Q: The target is a DUF1573 domain-containing protein from Cyclobacteriaceae.

Target sequence: MMNYWLLAFFFTWGFLSEIHFPEGRLHDFGQIPQNKEVVHEFSIENTSSKKIRIVEVSTACGCTAVDFPKELAAGEMGKIKIRYDAKLMGIFKKHALVITTCEEQVHKLMISGEVVANKR

Starting minibinder: PKFSEEDLKEFEENGDEETIYNFLRKVYNENPEVFDEEDEEEAESRLEEIGMQLIIKYTKKEKDDEKRVEKRKKFVKIVKKAVKEVIKELRQ

In silico complex, binder last:
Amino acid sequence: MMNYWLLAFFFTWGFLSEIHFPEGRLHDFGQIPQNKEVVHEFSIENTSSKKIRIVEVSTACGCTAVDFPKELAAGEMGKIKIRYDAKLMGIFKKHALVITTCEEQVHKLMISGEVVANKR
Amino acid sequence: PKFSEEDLKEFEENGDEETIYNFLRKVYNENPEVFDEEDEEEAESRLEEIGMQLIIKYTKKEKDDEKRVEKRKKFVKIVKKAVKEVIKELRQ
């Protein structure tokens, strides 16, 4: 007789993504002054039992993936550092797409905010 | 899920830059309600995400890990270029 608790645990592990973003995939900078760059670090975790490679972090115009780990060992945490130059005035929503070796889906990170005029 | 079986089969057999461009152009033209003309950056982001999902589905059959990484790096660049061209062409 199979143990339902072990089956439930095993099936849960089989459905979990191999990559987790413990602090989420969205960051709102709020209002930021024009031409003053801002940076956010997205935490990324390899929740699988094997090494994962981050093949590419594709960013929208004005954004730069300043730093990200090329690989994450099993259970390892890392940070994807996204910089925004804040040159264009107004409300912004910018994406970064994370392409890896072990995911069957693309992971989308988002930053948002509003670039406002500098004080005199 | 934007792929027909014929689209995926053609991509597997002729996965080149022109095939990717034609697919993304088709997706854009066939889904006007998704690609709201008022926000070009949102349309570009959505189209890019669809293109990247295609690459992942296409390349997961490659069993050699190094070849799969290399193919994904190459196709990411092609998708980014093709998205910009489709957006420029169809929003002009």

A: All structures and binding outcomes here are computed, not measured.

Q: The first design is E48N+D65Y+E66Y+K73L. The binder's Glu48 hydrogen-bonds to the target's Ser58 and His95 and rests on Leu97. Binder Asp65 and Glu66 form salt bridges with target Arg53, and binder Lys73 lies against target Val55. Is predicted binding increased, decreased or unchanged?

A: Sharply decreased, with no reliable binding pose. Removing both acids from Arg53 is a plausible cause, though the four swaps cannot be separated. The starting design remains the incumbent.

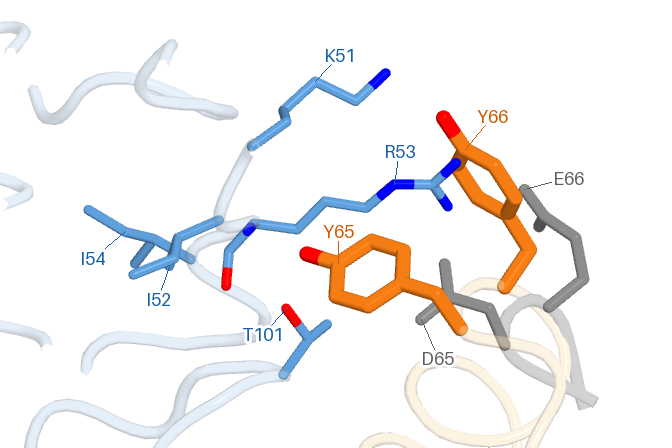
D65Y+E66Y laid onto the earlier pose near target Arg53 and Thr101, with old side chains gray, new ones orange and target residues blue. The close-ups each come from a single predicted structure, whose polar contacts are dashed; the text goes by what most predictions agree on, which may be fewer bonds.

Q: D65E+E66D exchanges those same two acids facing the target's Arg53. Does it sacrifice binding strength?

A: No, predicted strength improves, and this becomes the incumbent. Both salt bridges survive, and the longer Glu65 also packs against target Arg53 and Thr101. The pair may simply fit better this way round.

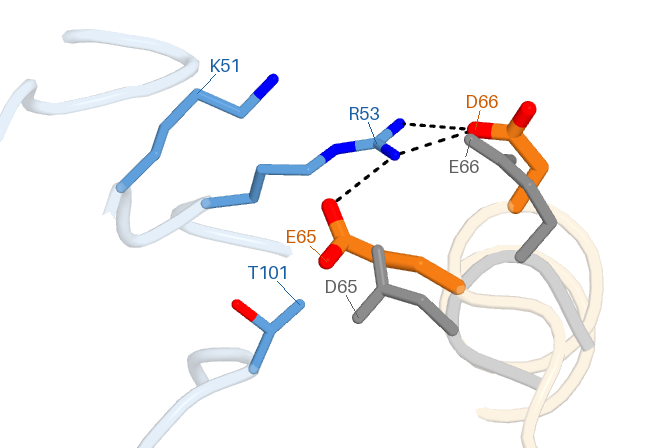
D65E+E66D beside target Lys51, Arg53 and Thr101.

Q: E65D+R68H shortens that glutamate again and replaces binder Arg68, which has no steady partner. Stronger or weaker candidate?

A: Neither; it is predicted to be equivalent, so the incumbent stays. Asp65 pairs with target Lys51 and Arg53, and His68 meets target Thr101. Either acid seems workable at 65 in this setting.

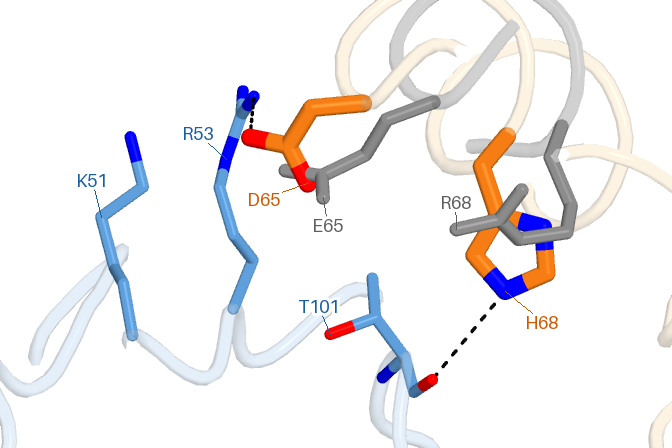
E65D+R68H near target Lys51, Arg53 and Thr101.

Q: The binder's Met52 sits on the target's Ile99 and Val106. What verdict would you give M52L?

A: Neutral; modelled binding is flat, and the swap is not kept. Leucine holds both contacts and adds target Leu97. This hydrophobic patch apparently accepts either nonpolar side chain.

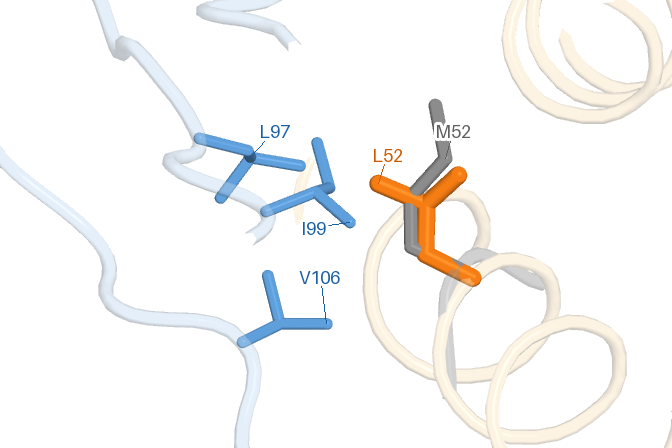
M52L against target Leu97, Ile99 and Val106, with the old binder laid onto the new pose.

Q: K2Y changes a binder loop residue with no lasting target contact. How would you classify its effect?

A: Predicted binding increases, making this the incumbent. Tyr2 has no steady partner either. Binder Lys73 regains its contact with target Val55, but the contacts do not really explain the gain.

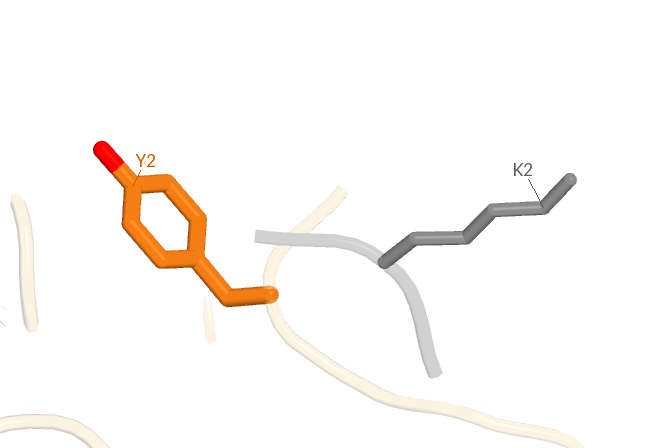
K2Y with the old binder laid onto the new pose, and no target residue close enough to draw.

Q: Next is E41R+E42L+E49D+R72K. Binder Glu41 touches target Lys94 and His95, while Glu42 and Glu49 pair with target Lys93 and Lys108. Binder Arg72 hydrogen-bonds to the backbone of target Thr100. Is strength sacrificed?

A: Yes, heavily in the prediction, which finds no dependable pose. Losing two acids and putting arginine beside the target's lysines probably spoils the charge match, although the other swaps may contribute.

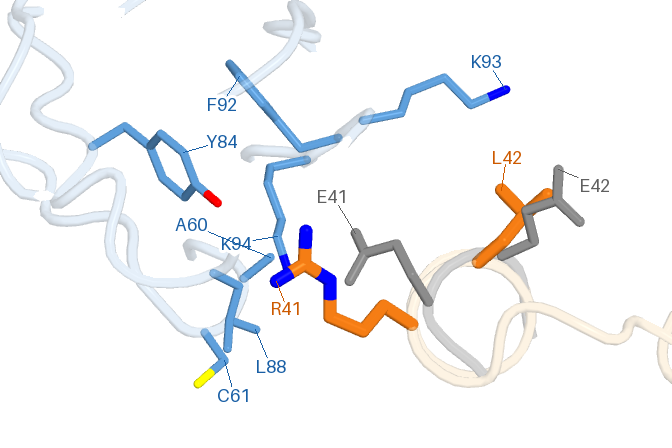
E41R+E42L laid onto the earlier pose near target Phe92, Lys93 and Lys94.

Q: In F3I+I20L+M52L+I56L, binder Phe3 and Ile20 make no steady target contact. Met52 covers target Ile99 and Val106, and Ile56 also touches Val106. Stronger or weaker?

A: Stronger, the prediction suggests, and all four swaps enter the incumbent. Leu52 adds target Leu97, and Leu56 lies along target Glu104 and Gln105. Binder Glu49 gains target Val106, while Glu48 loses its bond to target His95. Ile3 and Leu20 remain without partners. Since M52L alone was neutral, the gain probably needs at least one of the others.

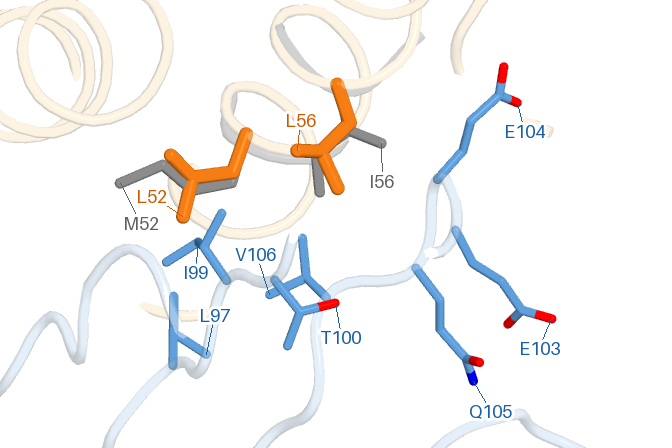
I56L+M52L among target Leu97, Ile99, Glu104, Gln105 and Val106.

Q: What is your verdict on S45D+L56N+E65W+R72I? Binder Ser45 touches target His95. Leu56 rests on target Glu104 and Gln105, Glu65 pairs with target Arg53, and Arg72 bonds to target Thr100's backbone.

A: Very unfavourable; computed binding falls steeply. Asp45 and Asn56 hydrogen-bond to target His95 and Gln105, Trp65 packs against Arg53 and Thr101, and Ile72 meets Val55. But the salt bridge from 65 and the backbone bond from 72 vanish, and binder Leu52 leaves target Val106. The new contacts seem poor compensation.

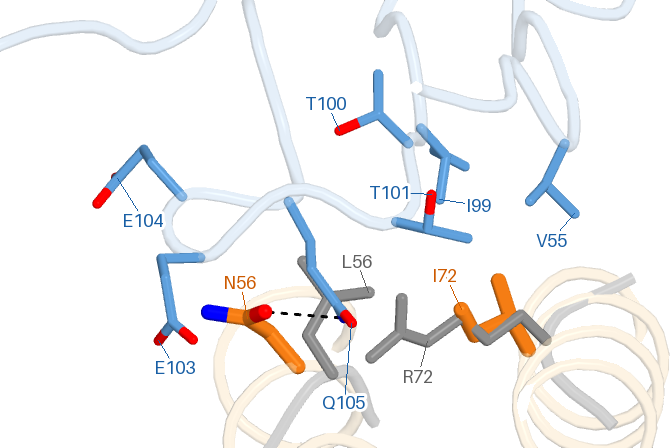
L56N+R72I near target Val55, Thr100, Glu104 and Gln105.

Q: D66N+R72Y replaces another of the binder's salt bridges to target Arg53, along with that bond to Thr100. Increased, decreased or unchanged?

A: Greatly decreased, by prediction. Asn66 hydrogen-bonds to Arg53 but has no charge. Tyr72 lies on target Val55 and Ile99 without making the backbone bond. Either loss could be responsible.

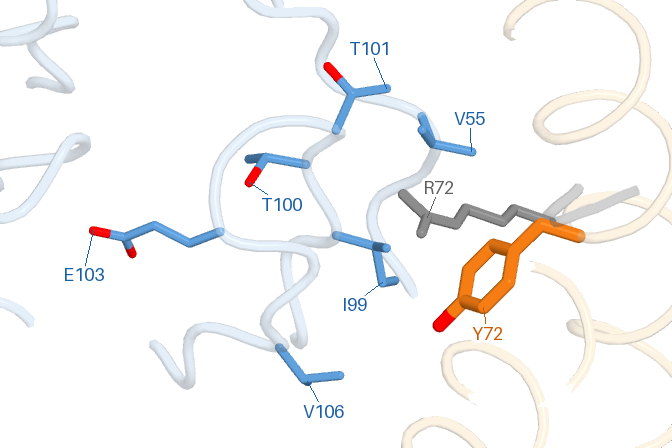
R72Y near target Val55, Ile99 and Thr100.

Q: Binder Glu49 touches target Val106 and pairs with Lys108, while binder Val69 rests on target Arg53 and Val55. Does E49V+V69Q sacrifice strength?

A: Yes, modelled strength drops. Val49 reaches target Leu97 but cannot form a salt bridge, and Gln69 only grazes its neighbours. Binder Asp39 gains a bridge to target Lys93, yet Glu41 and Asp66 lose theirs to target Lys94 and Arg53. Poorer charge pairing and looser packing may both matter.

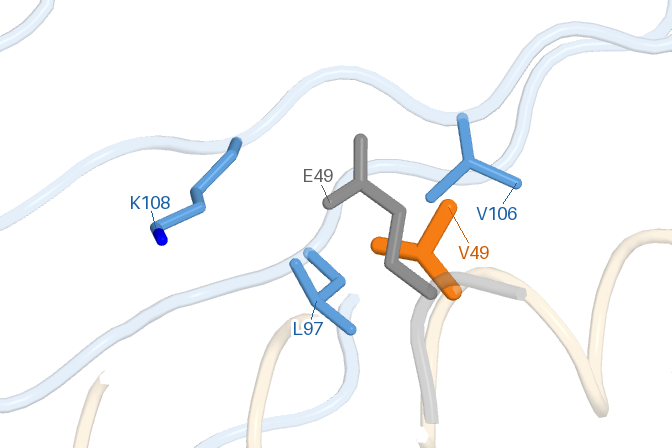
E49V near target Leu97, Val106 and Lys108.

Q: Consider E48Q+E65W+D66H+K80D. Binder Glu48 contacts target Ser58 and Leu97, Glu65 and Asp66 pair with target Arg53, and Lys80 bonds to target Thr59's backbone. Stronger or weaker?

A: Far weaker, it seems, with no credible pose predicted. Again Arg53 loses both acids, and aspartate at 80 cannot donate lysine's hydrogen bond. No single swap can be blamed.

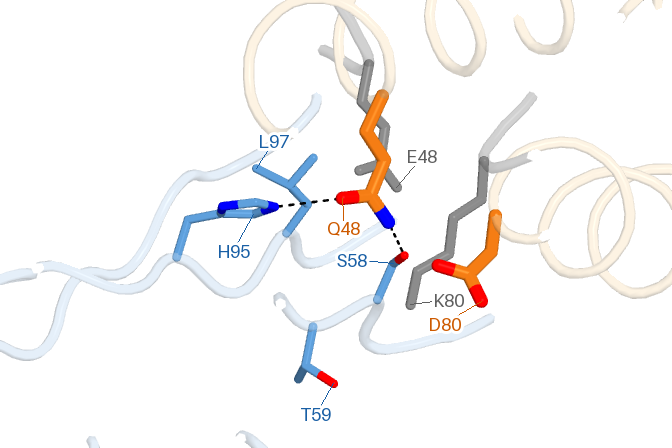
E48Q+K80D near target Ser58, Thr59, His95 and Leu97.

Q: Binder Arg46 just brushes target Lys108, and Lys73 lies on target Val55. Your verdict on R46Y+K73Y?

A: Unfavourable; predicted binding goes down. Tyr46 finds no steady partner, and Tyr73 keeps the Val55 contact. Target Val106 trades binder Glu49 for Leu56. These small shifts leave the decline unexplained.

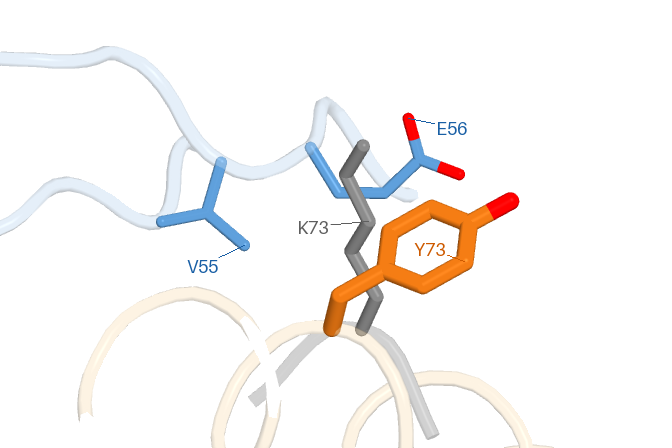
K73Y beside target Val55 and Glu56.

Q: S45V+K57R alters the binder's serine against target His95 and a lysine that skims target Glu104. How do you classify it?

A: Essentially unchanged in the prediction, so the incumbent stands. Val45 still meets His95, and Arg57 leans on Glu104. The serine's hydroxyl appears dispensable here.

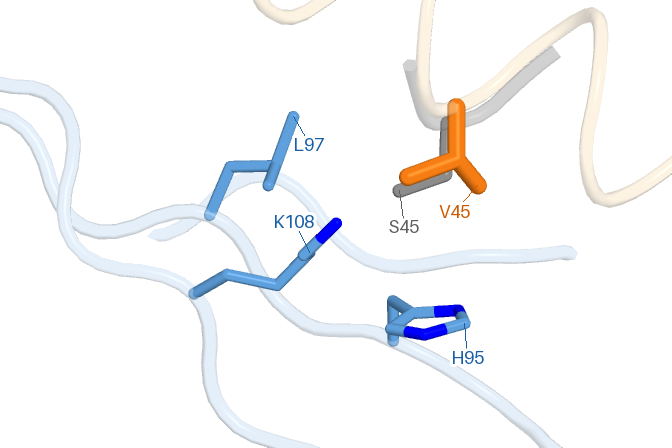
S45V near target His95, Leu97 and Lys108.

Q: Binder Glu48 bonds to target Ser58 and touches Leu97, and Val69 sits on target Arg53 and Val55. Does E48Y+V69E cost strength?

A: Yes, the predicted cost is large. Tyr48 keeps both partners, and Glu69 adds a salt bridge to Arg53 while leaving Val55. However, binder Leu52 and Val76 come off target Ile99, which Leu56 now touches, and binder Ser45 leaves target His95. Disturbed packing may outweigh the extra charge pair.

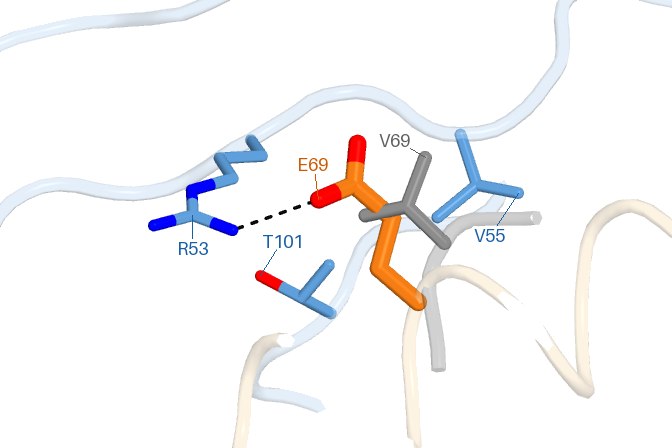
V69E near target Arg53, Val55 and Thr101.

Q: In E41L+E48S+L56R+K73M, binder Glu41 starts out paired with target Lys94. Glu48 contacts target Ser58 and Leu97, Leu56 target Glu104 and Gln105, and Lys73 target Val55. Stronger or weaker?

A: Much weaker, according to the prediction, which settles on no trustworthy pose. Leucine cannot pair with Lys94, and serine may be too short for Glu48's contacts, but the individual effects are unknown.

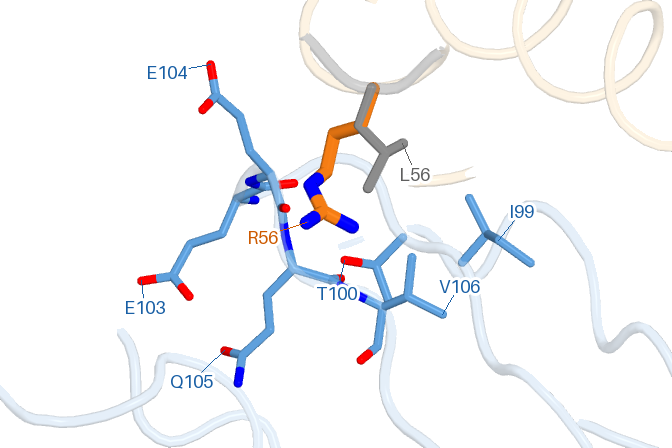
L56R laid onto the earlier pose near target Glu104, Gln105 and Val106.

Q: Binder Arg68 lightly touches target Thr101, and Lys73 rests on target Val55. What verdict for R68Q+K73P?

A: Strongly unfavourable; expected binding plunges. Gln68 only grazes target Val55 and Thr101. Pro73 still meets Val55, but binder Val69 no longer does. Proline lacks the backbone hydrogen that a helix needs, so it may distort this one.

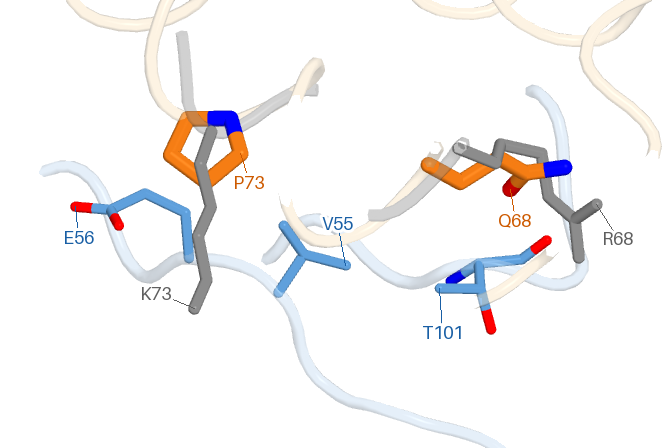
K73P+R68Q near target Val55, Glu56 and Thr101.

Q: Which design is best overall?

A: The one carrying K2Y+F3I+I20L+M52L+I56L+D65E+E66D, predicted to bind far better than the start, with a confidently modelled interface.

Final sequence: PYISEEDLKEFEENGDEETLYNFLRKVYNENPEVFDEEDEEEAESRLEEIGLQLILKYTKKEKDEDKRVEKRKKFVKIVKKAVKEVIKELRQ

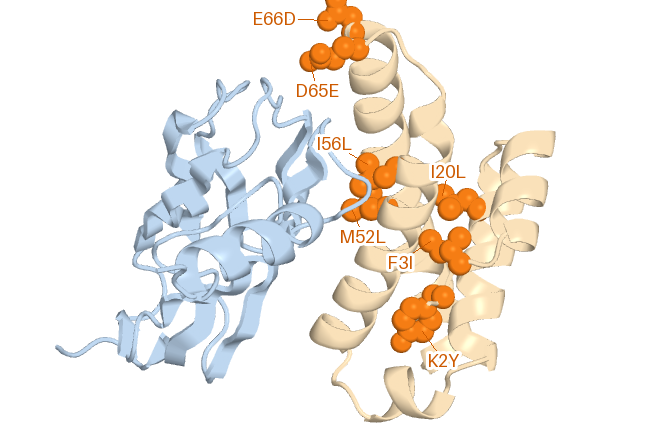
The final complex, with the target pale blue, the binder pale orange and side chains that differ from the start as orange spheres.

Q: What does this target want from a binder?

A: The predictions favour two helices with a nonpolar centre and charged edges. At the centre, leucine or methionine at binder position 52 covers target Ile99 and Val106, with valines at 69 and 76 on target Val55 and Ile99. Beside them, Leu56 lies along target Glu104 and Gln105.

At the edges, they favour acids at binder 65 and 66 for target Arg53, and glutamates at 41, 42 and 49 for target Lys94, Lys93 and Lys108. The best design also keeps binder Glu48 on target Ser58 and Lys60 on target Glu104, with Arg72 and Lys80 bonding to the backbone of target Thr100 and Thr59.

They disfavour removing those acids, replacing Glu48 or Arg72, making position 69 polar, or putting proline in the helix at 73. Those warnings all come from combined swaps, so each is an inference.